User: The target is an HTH cro/C1-type domain-containing protein: MTPPDDEEPTGIHCRLDELLAERGMTLAHLSALVGVSVVNLSILKNDRARAIRYSTLVAVCRALDCEVGDLLVRAR

The starting design is an 89-residue minibinder: GDEVVIKLDEDGYLVIEQSGGNNRPPVFVYPKDDDEDDDGDSEIDRRIYERMVRLFEENGLDPDSPIPISELLRNPRILRAMDRIIREA

Predicted structure:
């Protein structure tokens, strides 16, 4: 029993975990690069962020060499 | 059902809320990027906020109100414009 994915048909999903894996980068490494704590990045990684500073989005996208639309995607 | 909504905050945040599911206050659940003192970030944040507000107004959206994600998904040009605004910062 595990159908944990009654697909969420709407919403935003953060692809941080995938982007980190593609670049061989840890969450701790990203934390050091962008100046955001690992706890806060984990909240973002688990789609639990309630507020994200625009400058954080800029810094994360620059550190991962990606666009915001690569980082935050439709949950489908 | 439950739905994620987006709000623009003039203090420089993109706010993501779950509507209809819960009115309990968030327990302490968002990035704390004040751990670093990044000079100049507030100007970037304000410029992005102002452009987001204008984008919402041009598309008939109220920038002071929560906007359901489903509504943004029906208007992919809005999402692409938001991405451009952040990328150009």
């Amino acid at each position: 029993m595990t159908p944990p994915d009654d697909e969420e048909p709407t919403g935003i999903h953060c692809r941080l975990d995938e982007l980190l894996a593609e670049r061989g980068m840890t969450l701790a490494h990203l934390s050091a690069l962008v100046g955001v704590s690992v706890v806060n990045l984990s909240i973002l990684k688990n789609d639990r962020a309630r507020a994200i500073r625009y400058s954080t989005l800029v810094a994360v996208c620059r550190a991962l060499d990606c666009e915001v639309g690569d980082l935050l995607v439709r949950a489908r | 059902g439950d739905e994620v909504v987006i709000k623009l905050d003039e203090d420089g945040y993109l706010v993501i809320e779950q509507s209809g599911g819960n009115n309990r206050p968030p327990v302490f659940v968002y990035p704390k990027d004040d751990d670093e003192d990044d000079d100049g970030d507030s100007e970037i944040d304000r410029r992005i906020y102002e452009r987001m507000v204008r984008l919402f107004e041009e598309n008939g959206l109220d920038p002071d109100s929560p906007i359901p994600i489903s509504e943004l998904l029906r208007n992919p040009r809005i999402l692409r414009a938001m991405d451009r605004i952040i990328r150009e910062a």

Where do they meet?

Model: The binder's second strand pairs with target Arg50 to Tyr54, while its helices rest against the target helix bearing Ser55 and Val58 and reach Glu67 and Val68. All structures and binding outcomes here are computer predictions, not measurements.

User: Does p.Pro31Ser/p.Glu36Gly/p.Arg87Asn strengthen the binder's hold?

Model: No, predicted binding stays about the same. Loop positions 31 and 36 make no lasting target contact either way. In the third helix, Asn87 loses arginine's hydrogen bond to target Cys66's backbone, apparently a dispensable one.

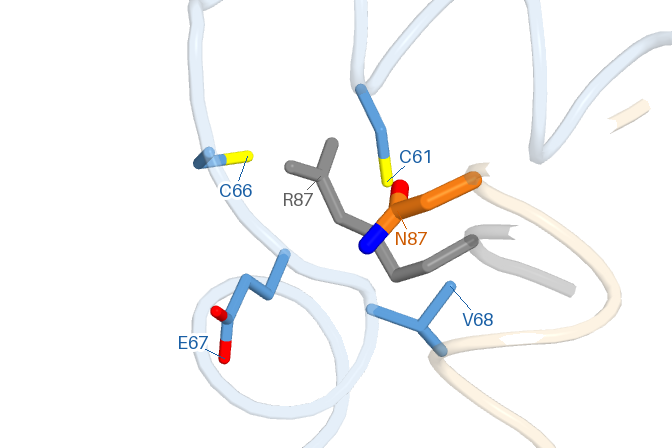
Binder p.Arg87Asn near target Cys66 and Glu67, with the old side chain gray, the new orange and target residues blue. The close-ups each come from a single predicted structure, whose polar contacts are dashed; the text counts only contacts that most of the models share.

User: What is the expected affinity change for p.Glu3Ser/p.Tyr13Gln?

Model: A large predicted decrease, with no reliable pose. First-strand Glu3 only grazes the target, whereas second-strand Tyr13 lies against target Ala51, Ile52 and Arg53. Losing that ring is the likelier cause.

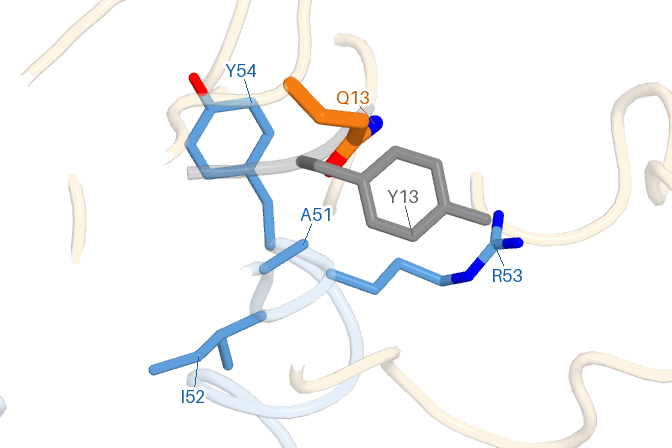
Binder p.Tyr13Gln, overlaid on the earlier pose, near target Ala51 to Tyr54.

User: What would you anticipate from p.Asp83Glu/p.Ile86Thr?

Model: A decline in modelled binding, and an uncertain pose. In the third helix, Asp83 hydrogen-bonds to the backbone of target Val68 and Gly69, and Ile86 covers target Leu57, Val58 and Val68. Longer glutamate or more polar threonine could each spoil that fit.

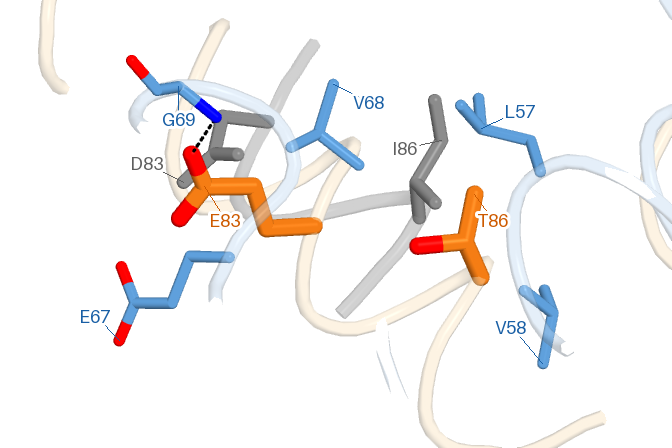
Binder p.Asp83Glu/p.Ile86Thr near target Leu57, Val58 and Glu67 to Gly69.

User: Does p.Leu14Asn/p.Asp33Tyr strengthen binding?

Model: No, predicted binding is far weaker, without a dependable pose. Second-strand Leu14 pairs with target Ile52 and leans on target Tyr54, where polar asparagine probably fits poorly. Loop residue Asp33 scarcely meets the target, though its replacement may contribute.

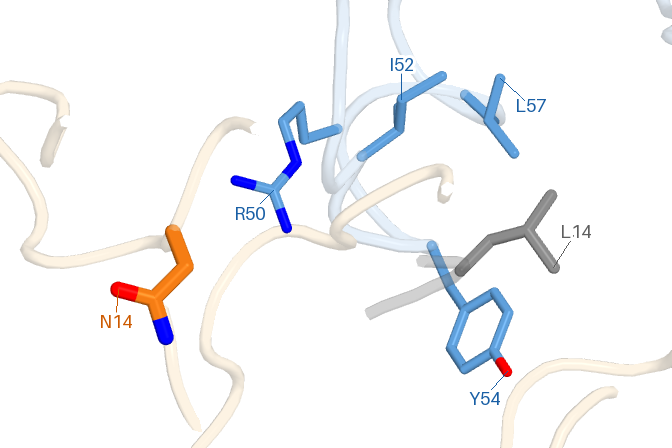
Binder p.Leu14Asn, overlaid on the earlier pose, near target Ile52 and Tyr54.

User: What affinity change is expected for p.Tyr13Phe/p.Asp35Thr?

Model: None to speak of is predicted. Phe13 keeps the packing on target Ala51 to Arg53 but drops the hydrogen bond to Arg53, suggesting that the ring matters more than the hydroxyl. Loop position 35 stays clear of the target.

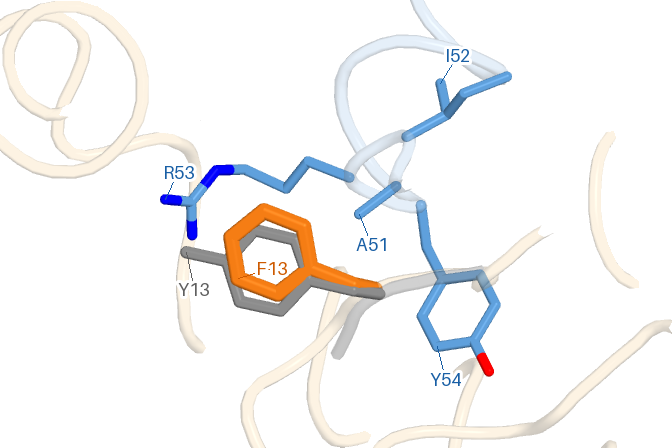
Binder p.Tyr13Phe beside target Ala51 to Tyr54.

User: If you tried p.Asp11Glu/p.Tyr30Val, what would you anticipate?

Model: Essentially no change in computed binding. Both loop residues initially just brush the target. Glu11 makes no lasting contact and Val30 gains backbone pairing with target Ala51, while binder Tyr13 loses its hydrogen bond to target Arg53.

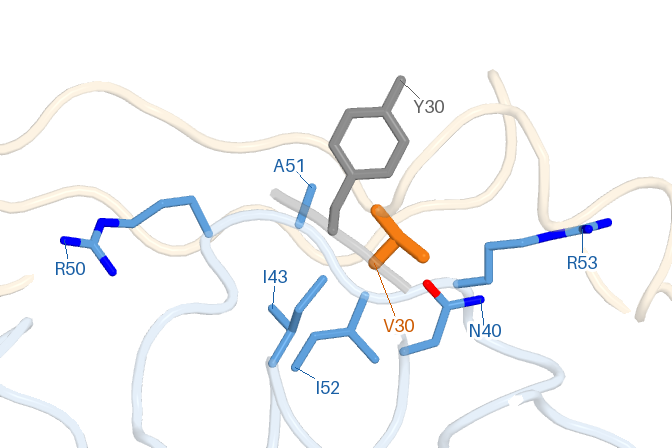
Binder p.Tyr30Val near target Asn40 and Ala51.

User: Does p.Glu17Met/p.Lys32Pro tighten binding?

Model: No, it is predicted to stay similar. Second-strand position 17 remains off the target. In the loop, Pro32 meets target Arg53, which lysine does not, to no evident benefit.

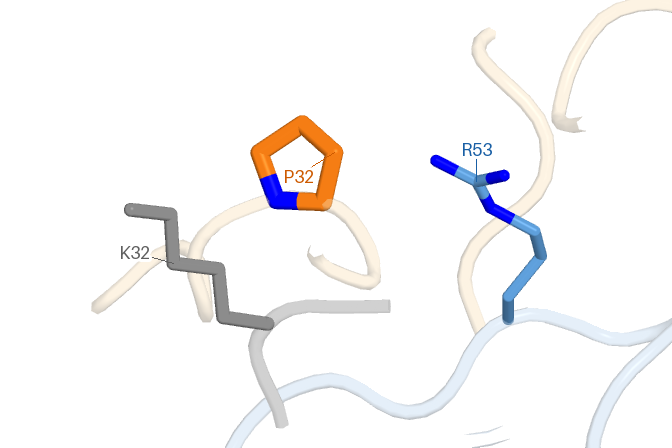
Binder p.Lys32Pro near target Arg53, with the old binder overlaid on the new pose.

User: How is affinity expected to change with p.Tyr30Trp/p.Lys32Arg?

Model: Hardly at all, by prediction. In the loop, bulkier Trp30 spreads over target Asn40, Ile43, Ala49 and Ala51, and Arg32 skims Asn40. Binder Asp45 stops packing against target Arg53, perhaps offsetting this.

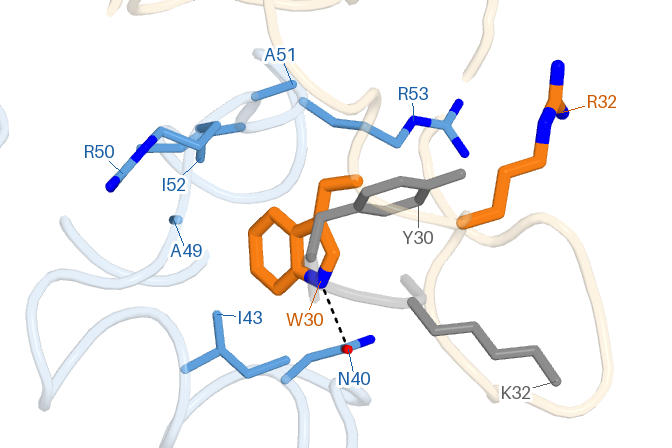
Binder p.Tyr30Trp/p.Lys32Arg near target Asn40, Ile43, Ala49 and Ala51.

User: What outcome do you anticipate for p.Leu8Pro/p.Lys32Phe/p.Glu36Arg?

Model: A steep decline in predicted binding, with no trustworthy pose. Leu8 only grazes target Tyr54, and the two loop residues start without lasting contacts, so contacts explain little. Proline, lacking a backbone NH, may disrupt the binder's first strand.

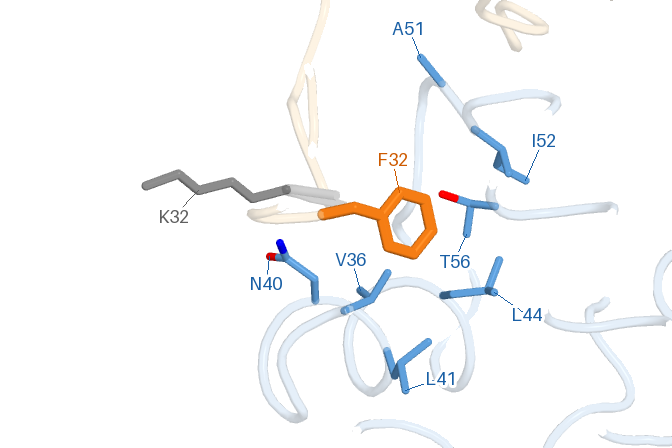
Binder p.Lys32Phe near target Asn40, Leu44 and Ile52.

User: Does p.Val15Met/p.Tyr30Gly/p.Lys32Leu strengthen binding?

Model: No, modelled binding is about level. Second-strand Met15 presses on target Ala51, which valine merely brushes. In the loop, Gly30 makes a backbone hydrogen bond to target Asn40 and Leu32 finds no partner. None of these mutants displaces the starting sequence as the working design.

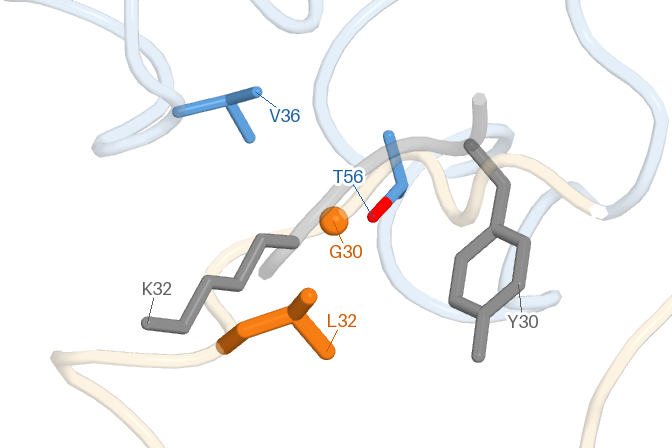
Binder p.Tyr30Gly/p.Lys32Leu with target Val36 and Thr56, the old binder overlaid on the new pose.

User: What is the expected affinity change for p.Ile16Trp?

Model: A predicted increase, making this the working design. Second-strand Ile16 contacts only target Arg50. Tryptophan keeps that backbone pairing, adds packing on target Ile12, Ala49, Ala51, Ile52 and Leu72, and hydrogen-bonds to Ala49's backbone. Its large ring seems to fill a hydrophobic hollow beyond isoleucine's reach.

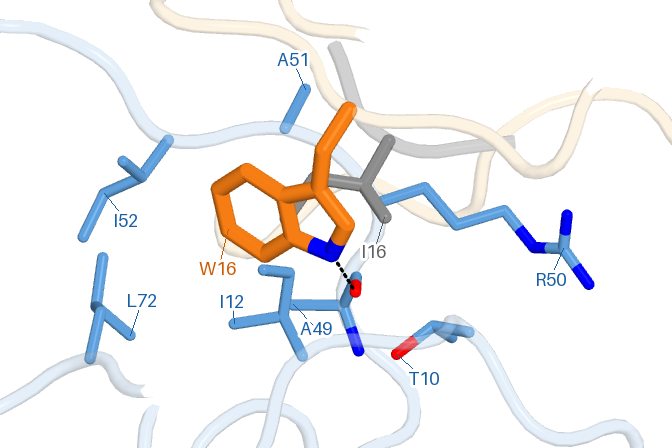
Binder p.Ile16Trp among target Ile12, Ala49 to Ile52 and Leu72.

User: What would you anticipate from p.Pro26Arg/p.Val29Leu?

Model: Essentially unchanged predicted binding, so the working design stays. In the loop, Arg26 gives up most of proline's contact with target Arg50, while longer Leu29 adds target Ile43 and Ala49. These may cancel.

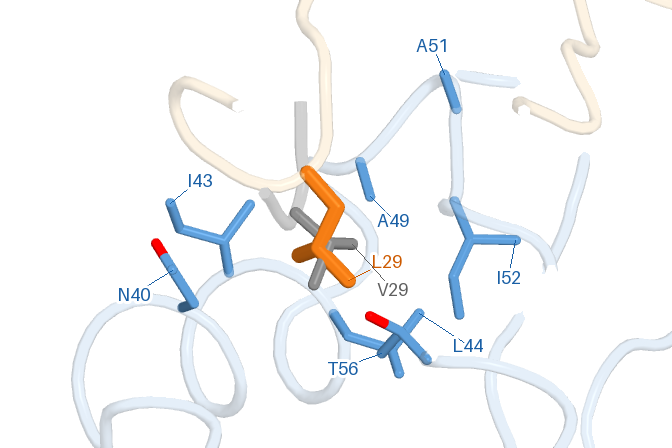
Binder p.Val29Leu near target Ile43, Leu44 and Ala49.

User: Does p.Pro31Val/p.Lys32Asp/p.Asp35Ile strengthen binding?

Model: Yes, it is predicted to, and this loop mutant becomes the working design. Pro31 rests on target Arg53; valine, with a backbone NH available, pairs with target Ala51 and Arg53 and packs against Ile52. Asp32, unlike lysine, forms a salt bridge with target Arg53. Position 35 stays unengaged. Pairing and charge may both help.

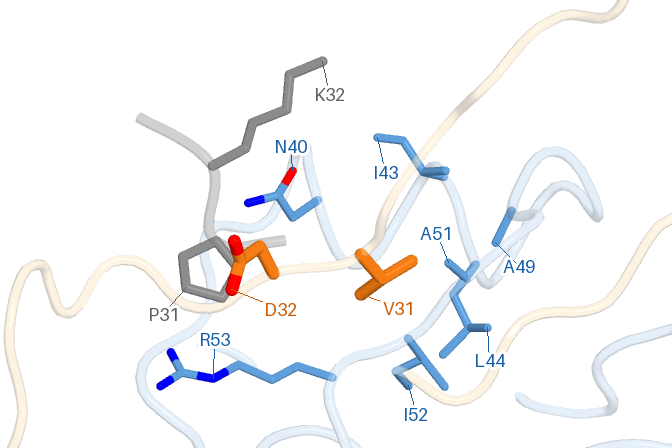
Binder p.Pro31Val/p.Lys32Asp near target Ala51 to Arg53, with the old binder overlaid on the new pose.

User: What affinity change is expected for p.Val4Thr/p.Val29Met/p.Arg87Glu?

Model: None of note is computed, so it is not kept. First-strand Thr4 loosens valine's packing on target Gly11 and Ile12. Loop residue 29 shifts from target Ile43 to Arg50, and third-helix residue 87 trades a hydrogen bond to target Cys66 for one to Arg62.

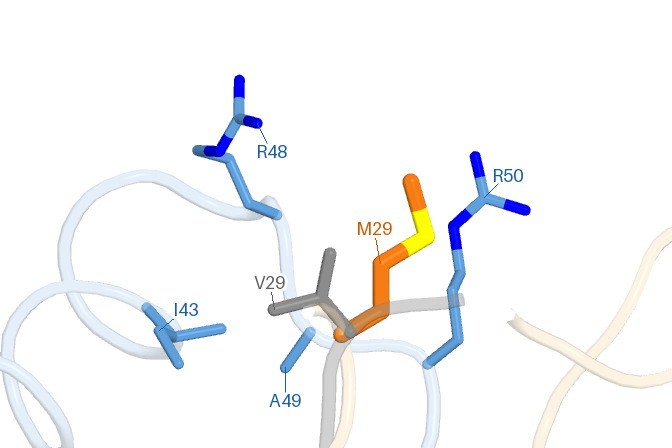
Binder p.Val29Met near target Ile43 and Arg50.

User: If you tried p.Gln18Leu/p.Met52Trp, what would you anticipate?

Model: An improvement in predicted binding, giving a new working design. Both original residues hardly reach the target. Second-strand Leu18 now lies along target Pro9 to Gly11, and first-helix Trp52 against target Tyr54. Either added nonpolar surface could be responsible.

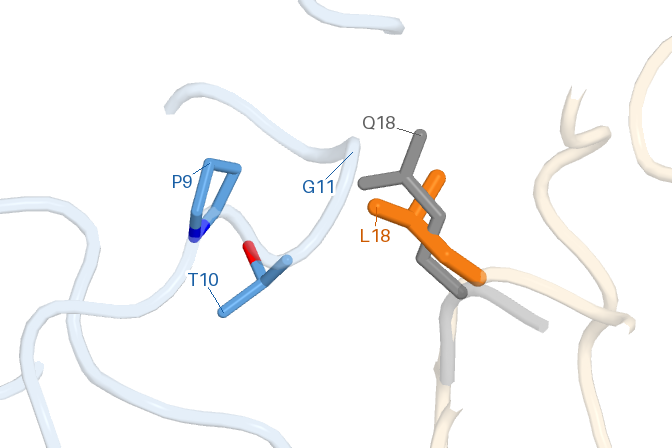
Binder p.Gln18Leu beside target Pro9, Thr10 and Gly11.

User: Does p.Asp9Leu/p.Glu36Pro strengthen binding?

Model: Yes, modelled binding strengthens, and both replacements join the working design. First-strand position 9 keeps its backbone hydrogen bond to target Tyr54, loop position 36 stays out of contact, and binder Val29 loses its pairing with target Ala51. The contacts do not explain the gain.

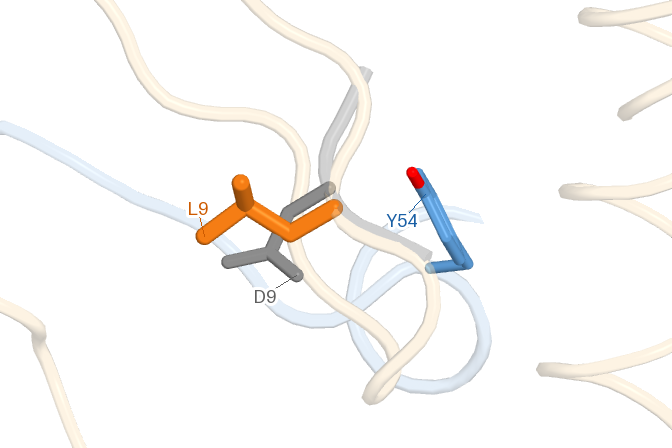
Binder p.Asp9Leu beside target Tyr54.

User: What is the expected affinity change for p.Val4Pro/p.Leu18His/p.Glu57Arg?

Model: A predicted decrease, so the working design stands. First-strand Pro4 retains contact with target Gly11 and Ile12, His18 shifts from target Gly11 to Thr10, and first-helix position 57 remains unengaged. Binder Arg24 loses its salt bridge to target Glu8. Strand distortion or a more polar residue 18 could be the cause.

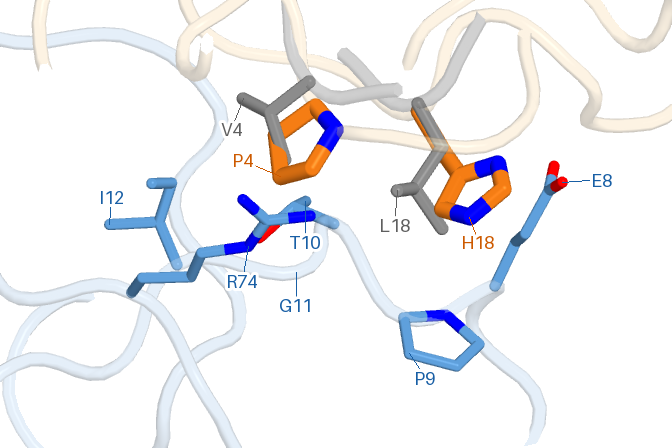
Binder p.Val4Pro/p.Leu18His near target Glu8 to Ile12.

User: Which design comes out best?

Model: The working design completed by p.Asp9Leu/p.Glu36Pro, predicted to bind far better than the start, with a confidently modelled interface: GDEVVIKLLEDGYLVWELSGGNNRPPVFVYVDDDIPDDDGDSEIDRRIYERWVRLFEENGLDPDSPIPISELLRNPRILRAMDRIIREA

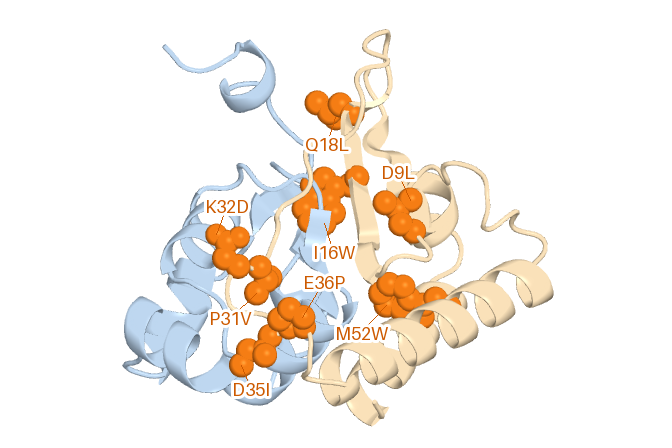
The final complex, target pale blue and binder pale orange, with side chains differing from the start as orange spheres.

User: What does this target want from a binder?

Model: The predictions favor a strand paired with target Arg50 to Tyr54, carrying an aromatic ring at binder position 13, leucine at 14 and tryptophan at 16, the only replacement shown to help alone. They also favor nonpolar Leu18 by target Gly11, Trp52 on target Tyr54 and Ile86 over target Leu57, Val58 and Val68, though these are only varied alongside other replacements. Binder Asp45 complements target Arg53, and Asp83 bonds to the target backbone at Val68.

Binder Val31 and Asp32 accompany a predicted gain, but their contacts do not persist in the final model, and extra loop contacts often bring nothing. The predictions argue against polar replacements at binder positions 13, 14, 18 and 86 and against prolines in the first strand, although each warning comes from a mutant with several changes.